A patch of protein surface made of loops poses an awkward chemical problem. Its charged side chains and exposed backbone groups are already well served by water, so a binder has to replace the water it displaces with suitable partners while fitting around a few nonpolar rings. Here the patch belongs to baculoviral IAP repeat-containing protein 5.1 from teleost fish, and the binder is a helical minibinder of 65 residues.

Target sequence: MLKKLLLFLEAMASLNESSARFYSYNKMYSYDTRLQSFADWPFREECQCTPEMMATAGFVHCPSVNEPDVACCFFCLRELEGWEPEDNPWFEHIKRSPNCGFLAMKKDFCELTVAEFYHLEQERLCIYSRKTIHLKIANFRDEVEKTVHYMRTLFD

Starting design: SKEELRRLAERALELIKNAENPEEYMEAYKLILEYQKKAKTSEERRYANEMYRQLMRAIRAQRRQ

The two are predicted to dock like this:
């Protein structure tokens, strides 16, 4: 009984972690908030992929140790890298994610009705949930591979 | 000054050429950022963009090995 309750609570905590990313990115509907994420973006002047153009296209700067130019759309979660000064962020976003709901918006965020915003948030939740499920499946597969590898080391 | 910009660029390009680990690539990135903040002419800004391009290509080449 206690072990089953602990497993349930662990499952609920894992779902809550996935929800945290969804909620933390709801502020990224704001252009200014997305723009602030590009404080250390490398292409600032004499280029098309400026922080302003990146933010206009729906991107958030998501740098890592080996990947200082990764940008991610807050809505569709498409990650793009390998940016060059000549790249137009809007066209690159359309090319790689043509069905993105952010790209389909015909109004500024502040002009959306409650119904329109609710519909967008339902779509965004589906996208984030799908990515989380894929990551959990991948992690499960990795754990199985590790177990199989360990078992093989016991025979030779 | 132009001499300071030259020294920043030389150090950054040397790191891009010789870097073998993430810390060295991040140091090159910081040097290019400092160069860009101090750049005053269009030519200097385009040069910063070119250094960033070279850095990103070097990082990707190491990653593909």
């Amino acid at each position: 009984m206690l072990k089953k309750l602990l497993l349930f609570l662990e499952a609920m905590a894992s779902l809550n972690e996935s929800s945290a990313r969804f909620y933390s990115y709801n502020k990224m509907y704001s252009y200014d908030t997305r723009l602030q994420s590009f404080a250390d973006w490398p292409f600032r002047e004499e280029c098309q992929c400026t922080p302003e153009m990146m933010a206009t296209a729906g991107f958030v700067h998501c740098p890592s140790v080996n990947e200082p130019d990764v940008a991610c759309c807050f809505f569709c979660l498409r990650e793009l890298e390998g940016w060059e000064p000549e790249d137009n962020p809007w066209f690159e976003h359309i090319k790689r994610s043509p069905n993105c709901g952010f790209l389909a918006m015909k109004k500024d965020f502040c002009e959306l009705t409650v119904a329109e915003f609710y519909h967008l948030e339902q779509e965004r939740l589906c996208i984030y949930s799908r990515k989380t499920i894929h990551l959990k499946i991948a992690n499960f597969r990795d754990e199985v591979e590790k177990t199989v590898h360990y078992m093989r080391t016991l025979f030779d | 000054s132009k001499e300071e910009l030259r020294r920043l660029a030389e150090r950054a390009l040397e790191l891009i050429k010789n870097a073998e680990n993430p810390e060295e690539y991040m140091e090159a990135y910081k040097l290019i950022l400092e160069y860009q903040k101090k750049a005053k002419t269009s030519e200097e800004r385009r040069y910063a963009n070119e250094m960033y391009r070279q850095l990103m290509r070097a990082i990707r080449a190491q990653r593909r090995q």

All structures and outcomes here are computed predictions, not measurements. The starting design, which the model cannot place on the target with confidence, is the first running best. Substitutions are always in the binder, and target residues are marked as such.

## Variant 1: L33P/R45P

Q: Imagine a binder that differs from the running best only by L33P/R45P. How would its affinity compare?

A: Its predicted affinity is lower, and the starting design stays. Neither design has a reliable pose, so contacts cannot explain the result. L33 lies in helix 2 and R45 in helix 3, and proline, which lacks a backbone NH, may disturb either helix.

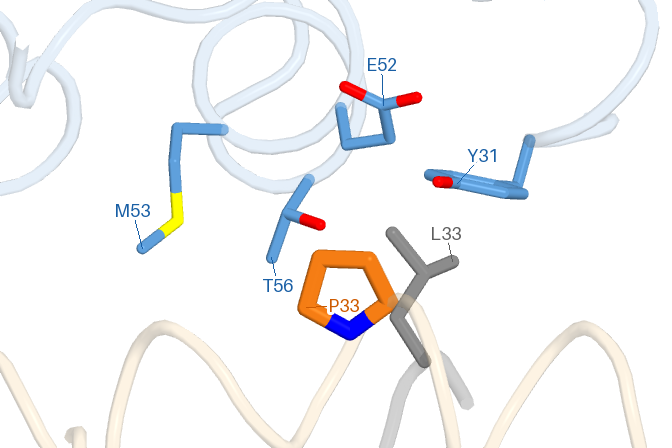
L33P, with the old binder laid onto the new pose, the old side chain gray, the new one orange, and target Y31, E52, M53 and T56 blue. These views use one predicted model apiece and draw its polar contacts as dashes; only those that persist from model to model count as bonds in the text.

## Variant 2: M56R

Q: Is M56R an upgrade?

A: Yes, a large predicted upgrade. The binder now takes a definite pose, in which R56 on helix 3 forms salt bridges with target D69 and E84, rests against target G82 and hydrogen-bonds to the backbone of target W83. Methionine offers neither positive charge nor side-chain hydrogen-bond donors, so arginine probably supplies a missing anchor. M56R is carried forward.

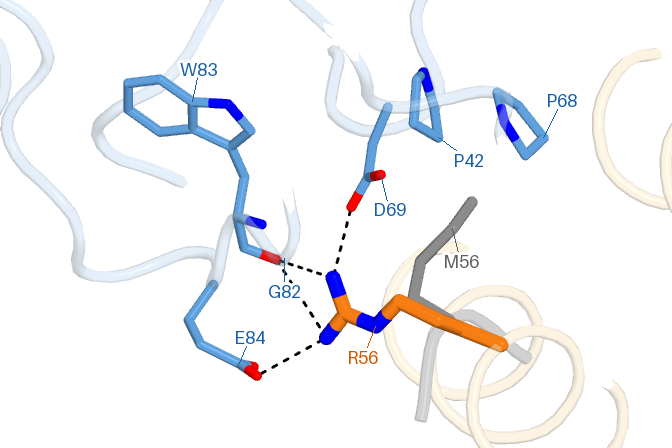
M56R beside target D69, G82, W83 and E84.

## Variant 3: N49I

Q: What happens to binding if N49I is introduced?

A: Predicted binding decreases sharply, and N49 is kept. On helix 3, this asparagine touches target F43 and hydrogen-bonds to the backbone of target E45 and E46. Isoleucine packs against target F43 and C47 but cannot make those bonds, which is the likely cost. The binder's S42, R45 and R53 also lose contacts, including the salt bridge from R45 to target E45.

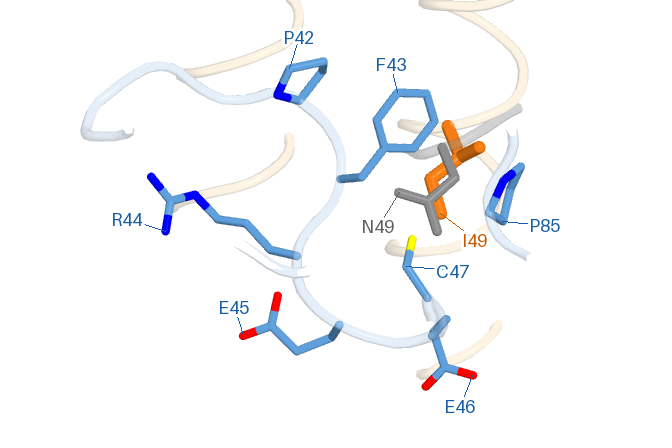
N49I beside target F43, E45, E46 and C47.

## Variant 4: R46E/Y52Q

Q: Which direction does binding move with R46E/Y52Q?

A: Steeply downward in the prediction, so the pair is dropped. In the running best, R46 forms a salt bridge with target E46. Further along helix 3, Y52 lies against target P42, F43, P68 and D69, hydrogen-bonding to that aspartate's side chain and backbone. The variant has no dependable pose, and the reversed charge, the lost ring or both could be responsible.

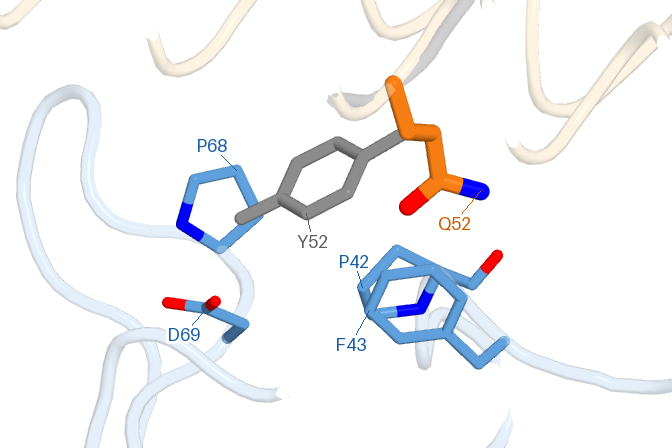
Y52Q, laid onto the earlier design's pose, with target P42, F43, P68 and D69.

## Variant 5: Y25W/Y52M

Q: Would Y25W/Y52M make this binder worse or better?

A: Far worse, the model predicts, and it no longer finds a clear placement. Y25 on helix 2 only grazes target N66, whereas Y52 is extensively engaged. That casts suspicion on methionine, which lacks the flat ring and hydroxyl, though the bulky tryptophan may contribute. Neither is kept.

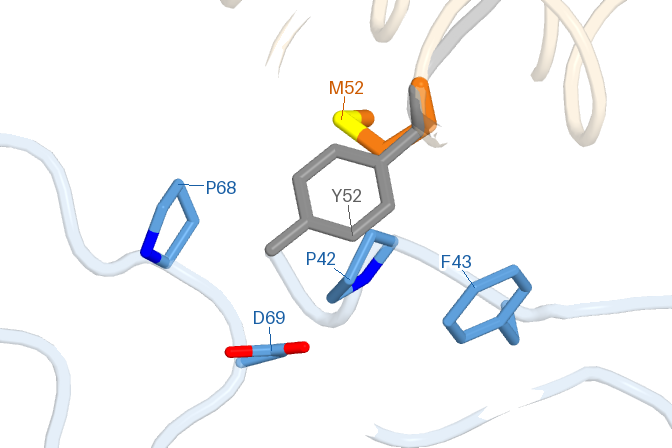
Y52M, laid onto the earlier design's pose, near target P42, F43, P68 and D69.

## Variant 6: Y29G

Q: How would a version carrying Y29G compare with the running best?

A: It has much lower predicted affinity and an uncertain pose, so Y29 stays. From helix 2, this tyrosine packs against target P42 and P68 and hydrogen-bonds to the backbone of target D40. Aromatic faces pair well with proline rings. Glycine removes the whole side chain and may also loosen the helix.

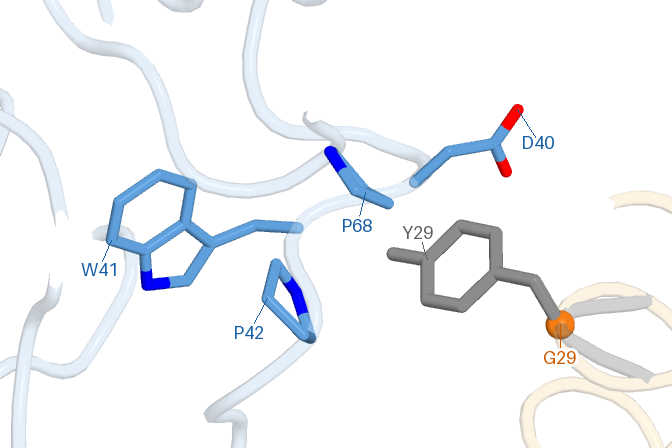
Y29G, laid onto the earlier design's pose, with target D40, W41, P42 and P68.

## Variant 7: Y52V

Q: Is Y52V an upgrade?

A: No, it is a large predicted downgrade and is discarded. Changing Y52 alone is enough to unsettle the pose. Valine is nonpolar, but it is probably too short to cover the target's P42, F43 and P68, and it has no hydroxyl for target D69.

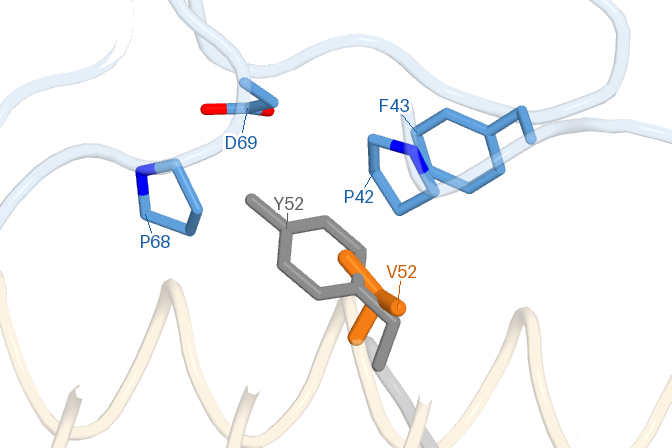
Y52V among target P42, F43, P68 and D69.

## Variant 8: K30R/R56M

Q: What happens to binding with K30R/R56M?

A: Computed binding decreases greatly, and the running best is unchanged. K30 on helix 2 has no lasting contact with the target, while R56 links target D69 and E84. With methionine back at 56, the pose is uncertain, as it was at the start. Losing that link is the likely cause, and arginine at 30 does not compensate.

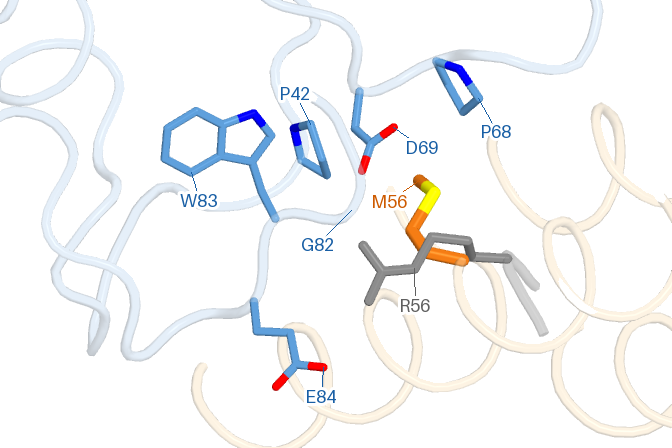
R56M beside target D69, G82, W83 and E84.

## Variant 9: L33Y/Y52I

Q: Which way does binding move with L33Y/Y52I?

A: Far downward in the model, with no trustworthy pose, so both are dropped. L33 ordinarily rests against target D40, and the effect of enlarging it cannot be separated out. Isoleucine at 52, like glutamine, methionine and valine, lacks the aromatic ring and hydroxyl that this position appears to need.

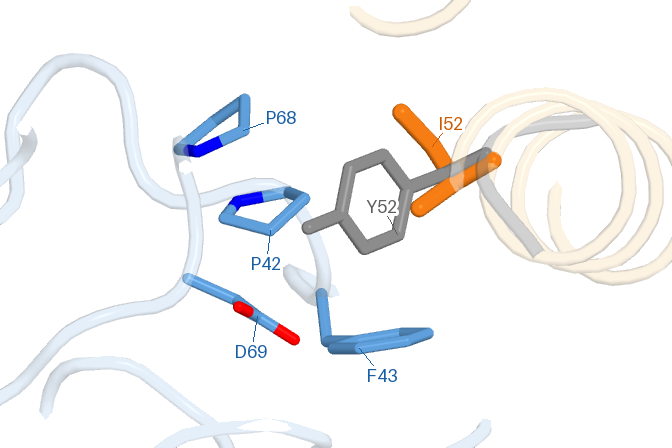
Y52I, laid onto the earlier design's pose, among target P42, F43, P68 and D69.

## Variant 10: S42K

Q: Would S42K make binding worse or better?

A: Neither, as predicted binding is about the same. S42 on helix 3 touches target E46 and hydrogen-bonds to it. Lysine keeps the packing, loses the hydrogen bond and forms no salt bridge, so a nearby opposite charge brings no automatic gain. S42 stays.

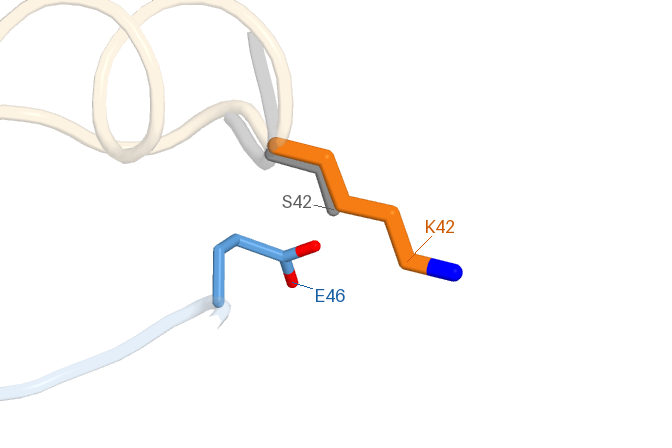
S42K next to target E46.

## Variant 11: R56T

Q: Imagine changing the running best only by R56T. How would affinity compare?

A: Predicted affinity is much lower, and R56 is retained. Threonine is short and neutral, so it cannot replace the salt bridges to target D69 and E84, and the binder loses its defined placement. Polarity alone does not seem sufficient here.

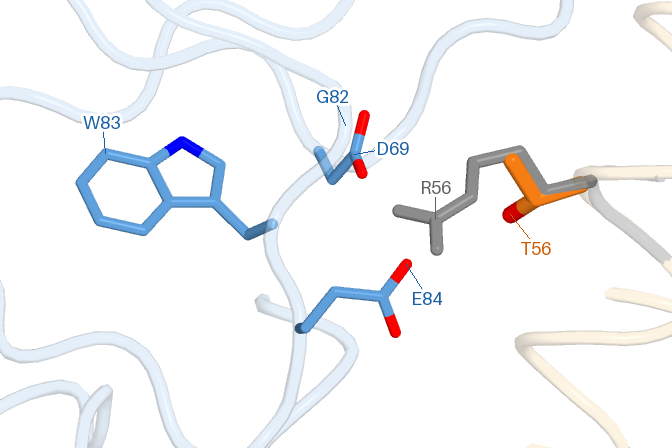
R56T, laid onto the earlier design's pose, with target D69, G82, W83 and E84.

## Variant 12: M26Q/I59R

Q: Is M26Q/I59R an upgrade?

A: Yes, a predicted upgrade, and both substitutions join M56R in the running best. On helix 2, M26 only brushes target N66, whereas Q26 makes a backbone hydrogen bond to it, as the binder's P22 now does too. On helix 3, R59 packs against the same asparagine, as I59 did. Y52 gives up its bond to the backbone of target D69. Closer engagement of target N66 may explain the gain, but neither substitution can be credited alone.

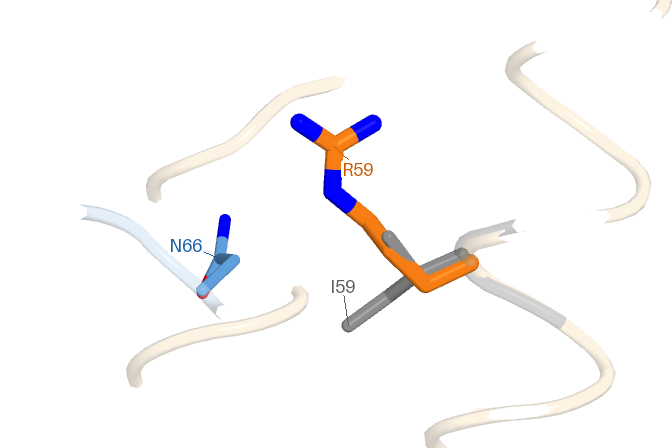
I59R next to target N66.

## Variant 13: R46E

Q: What happens to binding if R46E is introduced alone?

A: Predicted binding decreases sharply, so R46 stays. Its salt bridge with target E46 gives way to two negative charges close together. Repulsion probably shifts the binder, since S42 loses its hydrogen bond to target E46, and P22 and Q26 lose theirs to target N66.

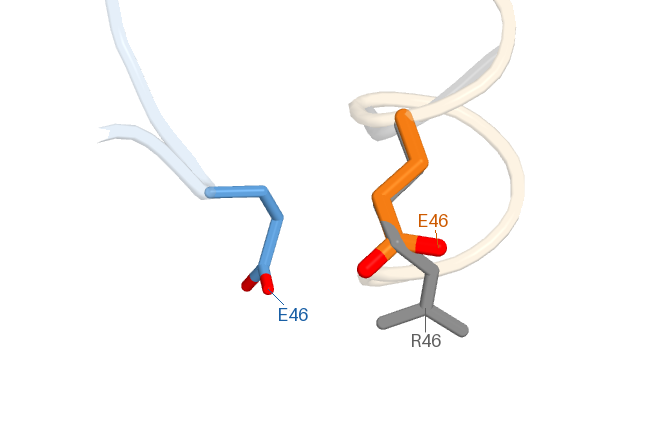
R46E next to target E46.

## Variant 14: Q36W/R59S

Q: Which direction does binding move with Q36W/R59S?

A: Strongly downward in the prediction, and the pair is set aside. Q36 on helix 2 hydrogen-bonds to the backbone of target P42 and lies against target R44, while R59 touches target N66. The variant has no settled pose. Tryptophan may crowd the loop and serine may fall short of its partner, but the two effects cannot be told apart.

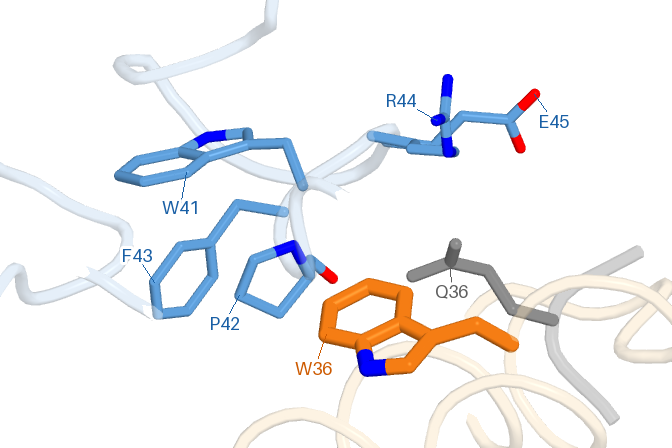
Q36W beside target W41, P42, F43, R44 and E45.

## Variant 15: R45H

Q: Would R45H make this binder worse or better?

A: Better, according to the model, and R45H is carried forward. In the design it replaces, R45 packs against target E45 alone. Histidine contacts both target E45 and E46, and Q36 gains a hydrogen bond to target R44. The compact, usually neutral ring may fit this loop more closely, suggesting that shape matters more than charge at this position.

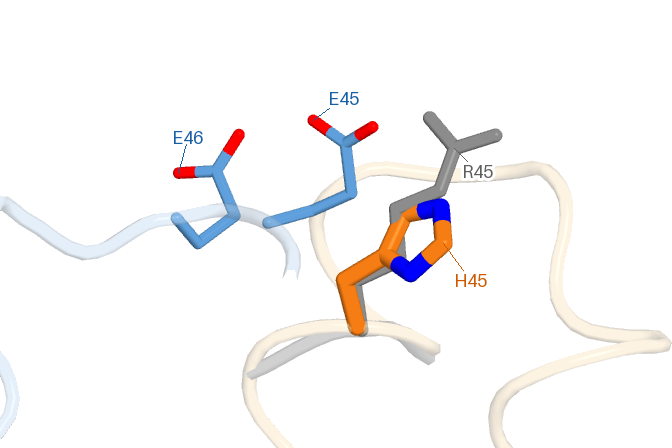
R45H beside target E45 and E46.

## Variant 16: R53K

Q: How would affinity compare if the only change were R53K?

A: Predicted affinity is roughly unchanged, and R53 stays. From helix 3, both side chains lie against target F43 and P85 and form a salt bridge with target E84. A long chain with a positive tip appears to be enough.

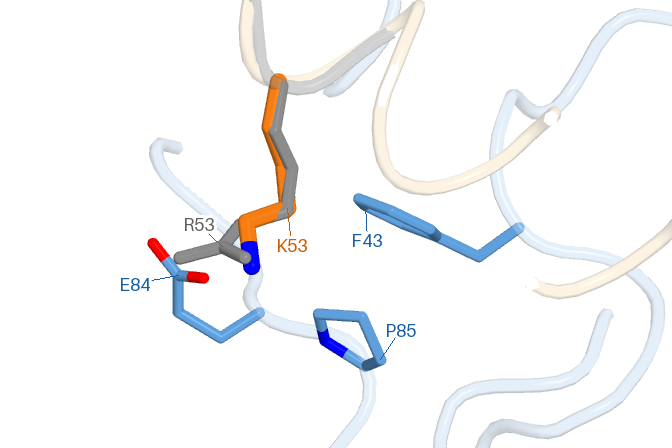
R53K among target F43, E84 and P85.

## Variant 17: R56T

Q: Is R56T an upgrade on the current running best?

A: No, it is again a large predicted downgrade and is dropped. Threonine makes no consistent target contact, P22 and Q26 lose their bonds to target N66, and R53 leaves target F43. New salt bridges form from K37 to target D40 and from R53 to target E86, and N49 meets target P85, but these apparently cannot replace the arginine.

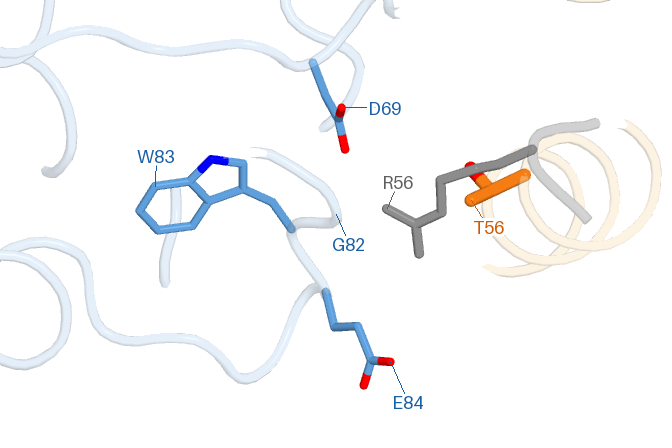
R56T beside target D69, G82, W83 and E84.

## What this target wants

The best design overall carries M26Q/R45H/M56R/I59R and is predicted to bind far better than the start, with a confidently modelled interface.

Final design: SKEELRRLAERALELIKNAENPEEYQEAYKLILEYQKKAKTSEEHRYANEMYRQLRRARRAQRRQ

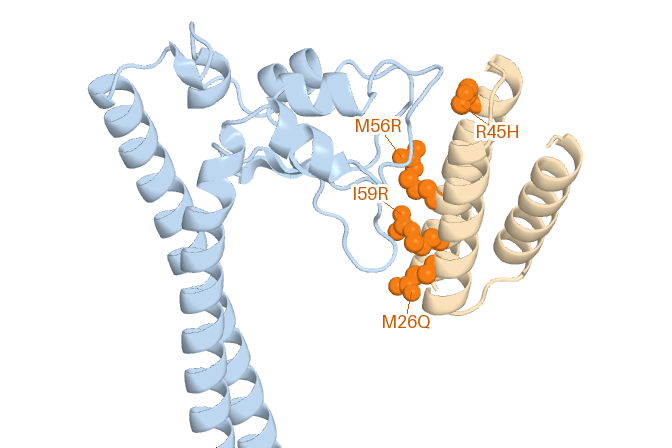
The final complex, with the target pale blue, the binder pale orange and the side chains that differ from the start as orange spheres.

The predictions favor precisely placed positive charge on helix 3: arginine at 56 to span target D69 and E84, arginine at 46 for target E46, and arginine or lysine at 53. They favor tyrosines at 29 and 52, which cover target P42 and P68 while making hydrogen bonds, and asparagine at 49 to meet the target's loop backbone.

Around this core, histidine is preferred to arginine at 45, and position 42 accepts serine or lysine. Q26 and R59 are favored as a pair beside target N66. L33, Q36 and R63, which forms a salt bridge with target E67, also belong to the modelled interface, though their individual worth is untested.

The predictions argue against an acid at 46, short or neutral side chains at 56, removing the ring at 29 or 52, and trading the hydrogen bonds at 49 for nonpolar packing. More tentatively, they also disfavor prolines within the helices.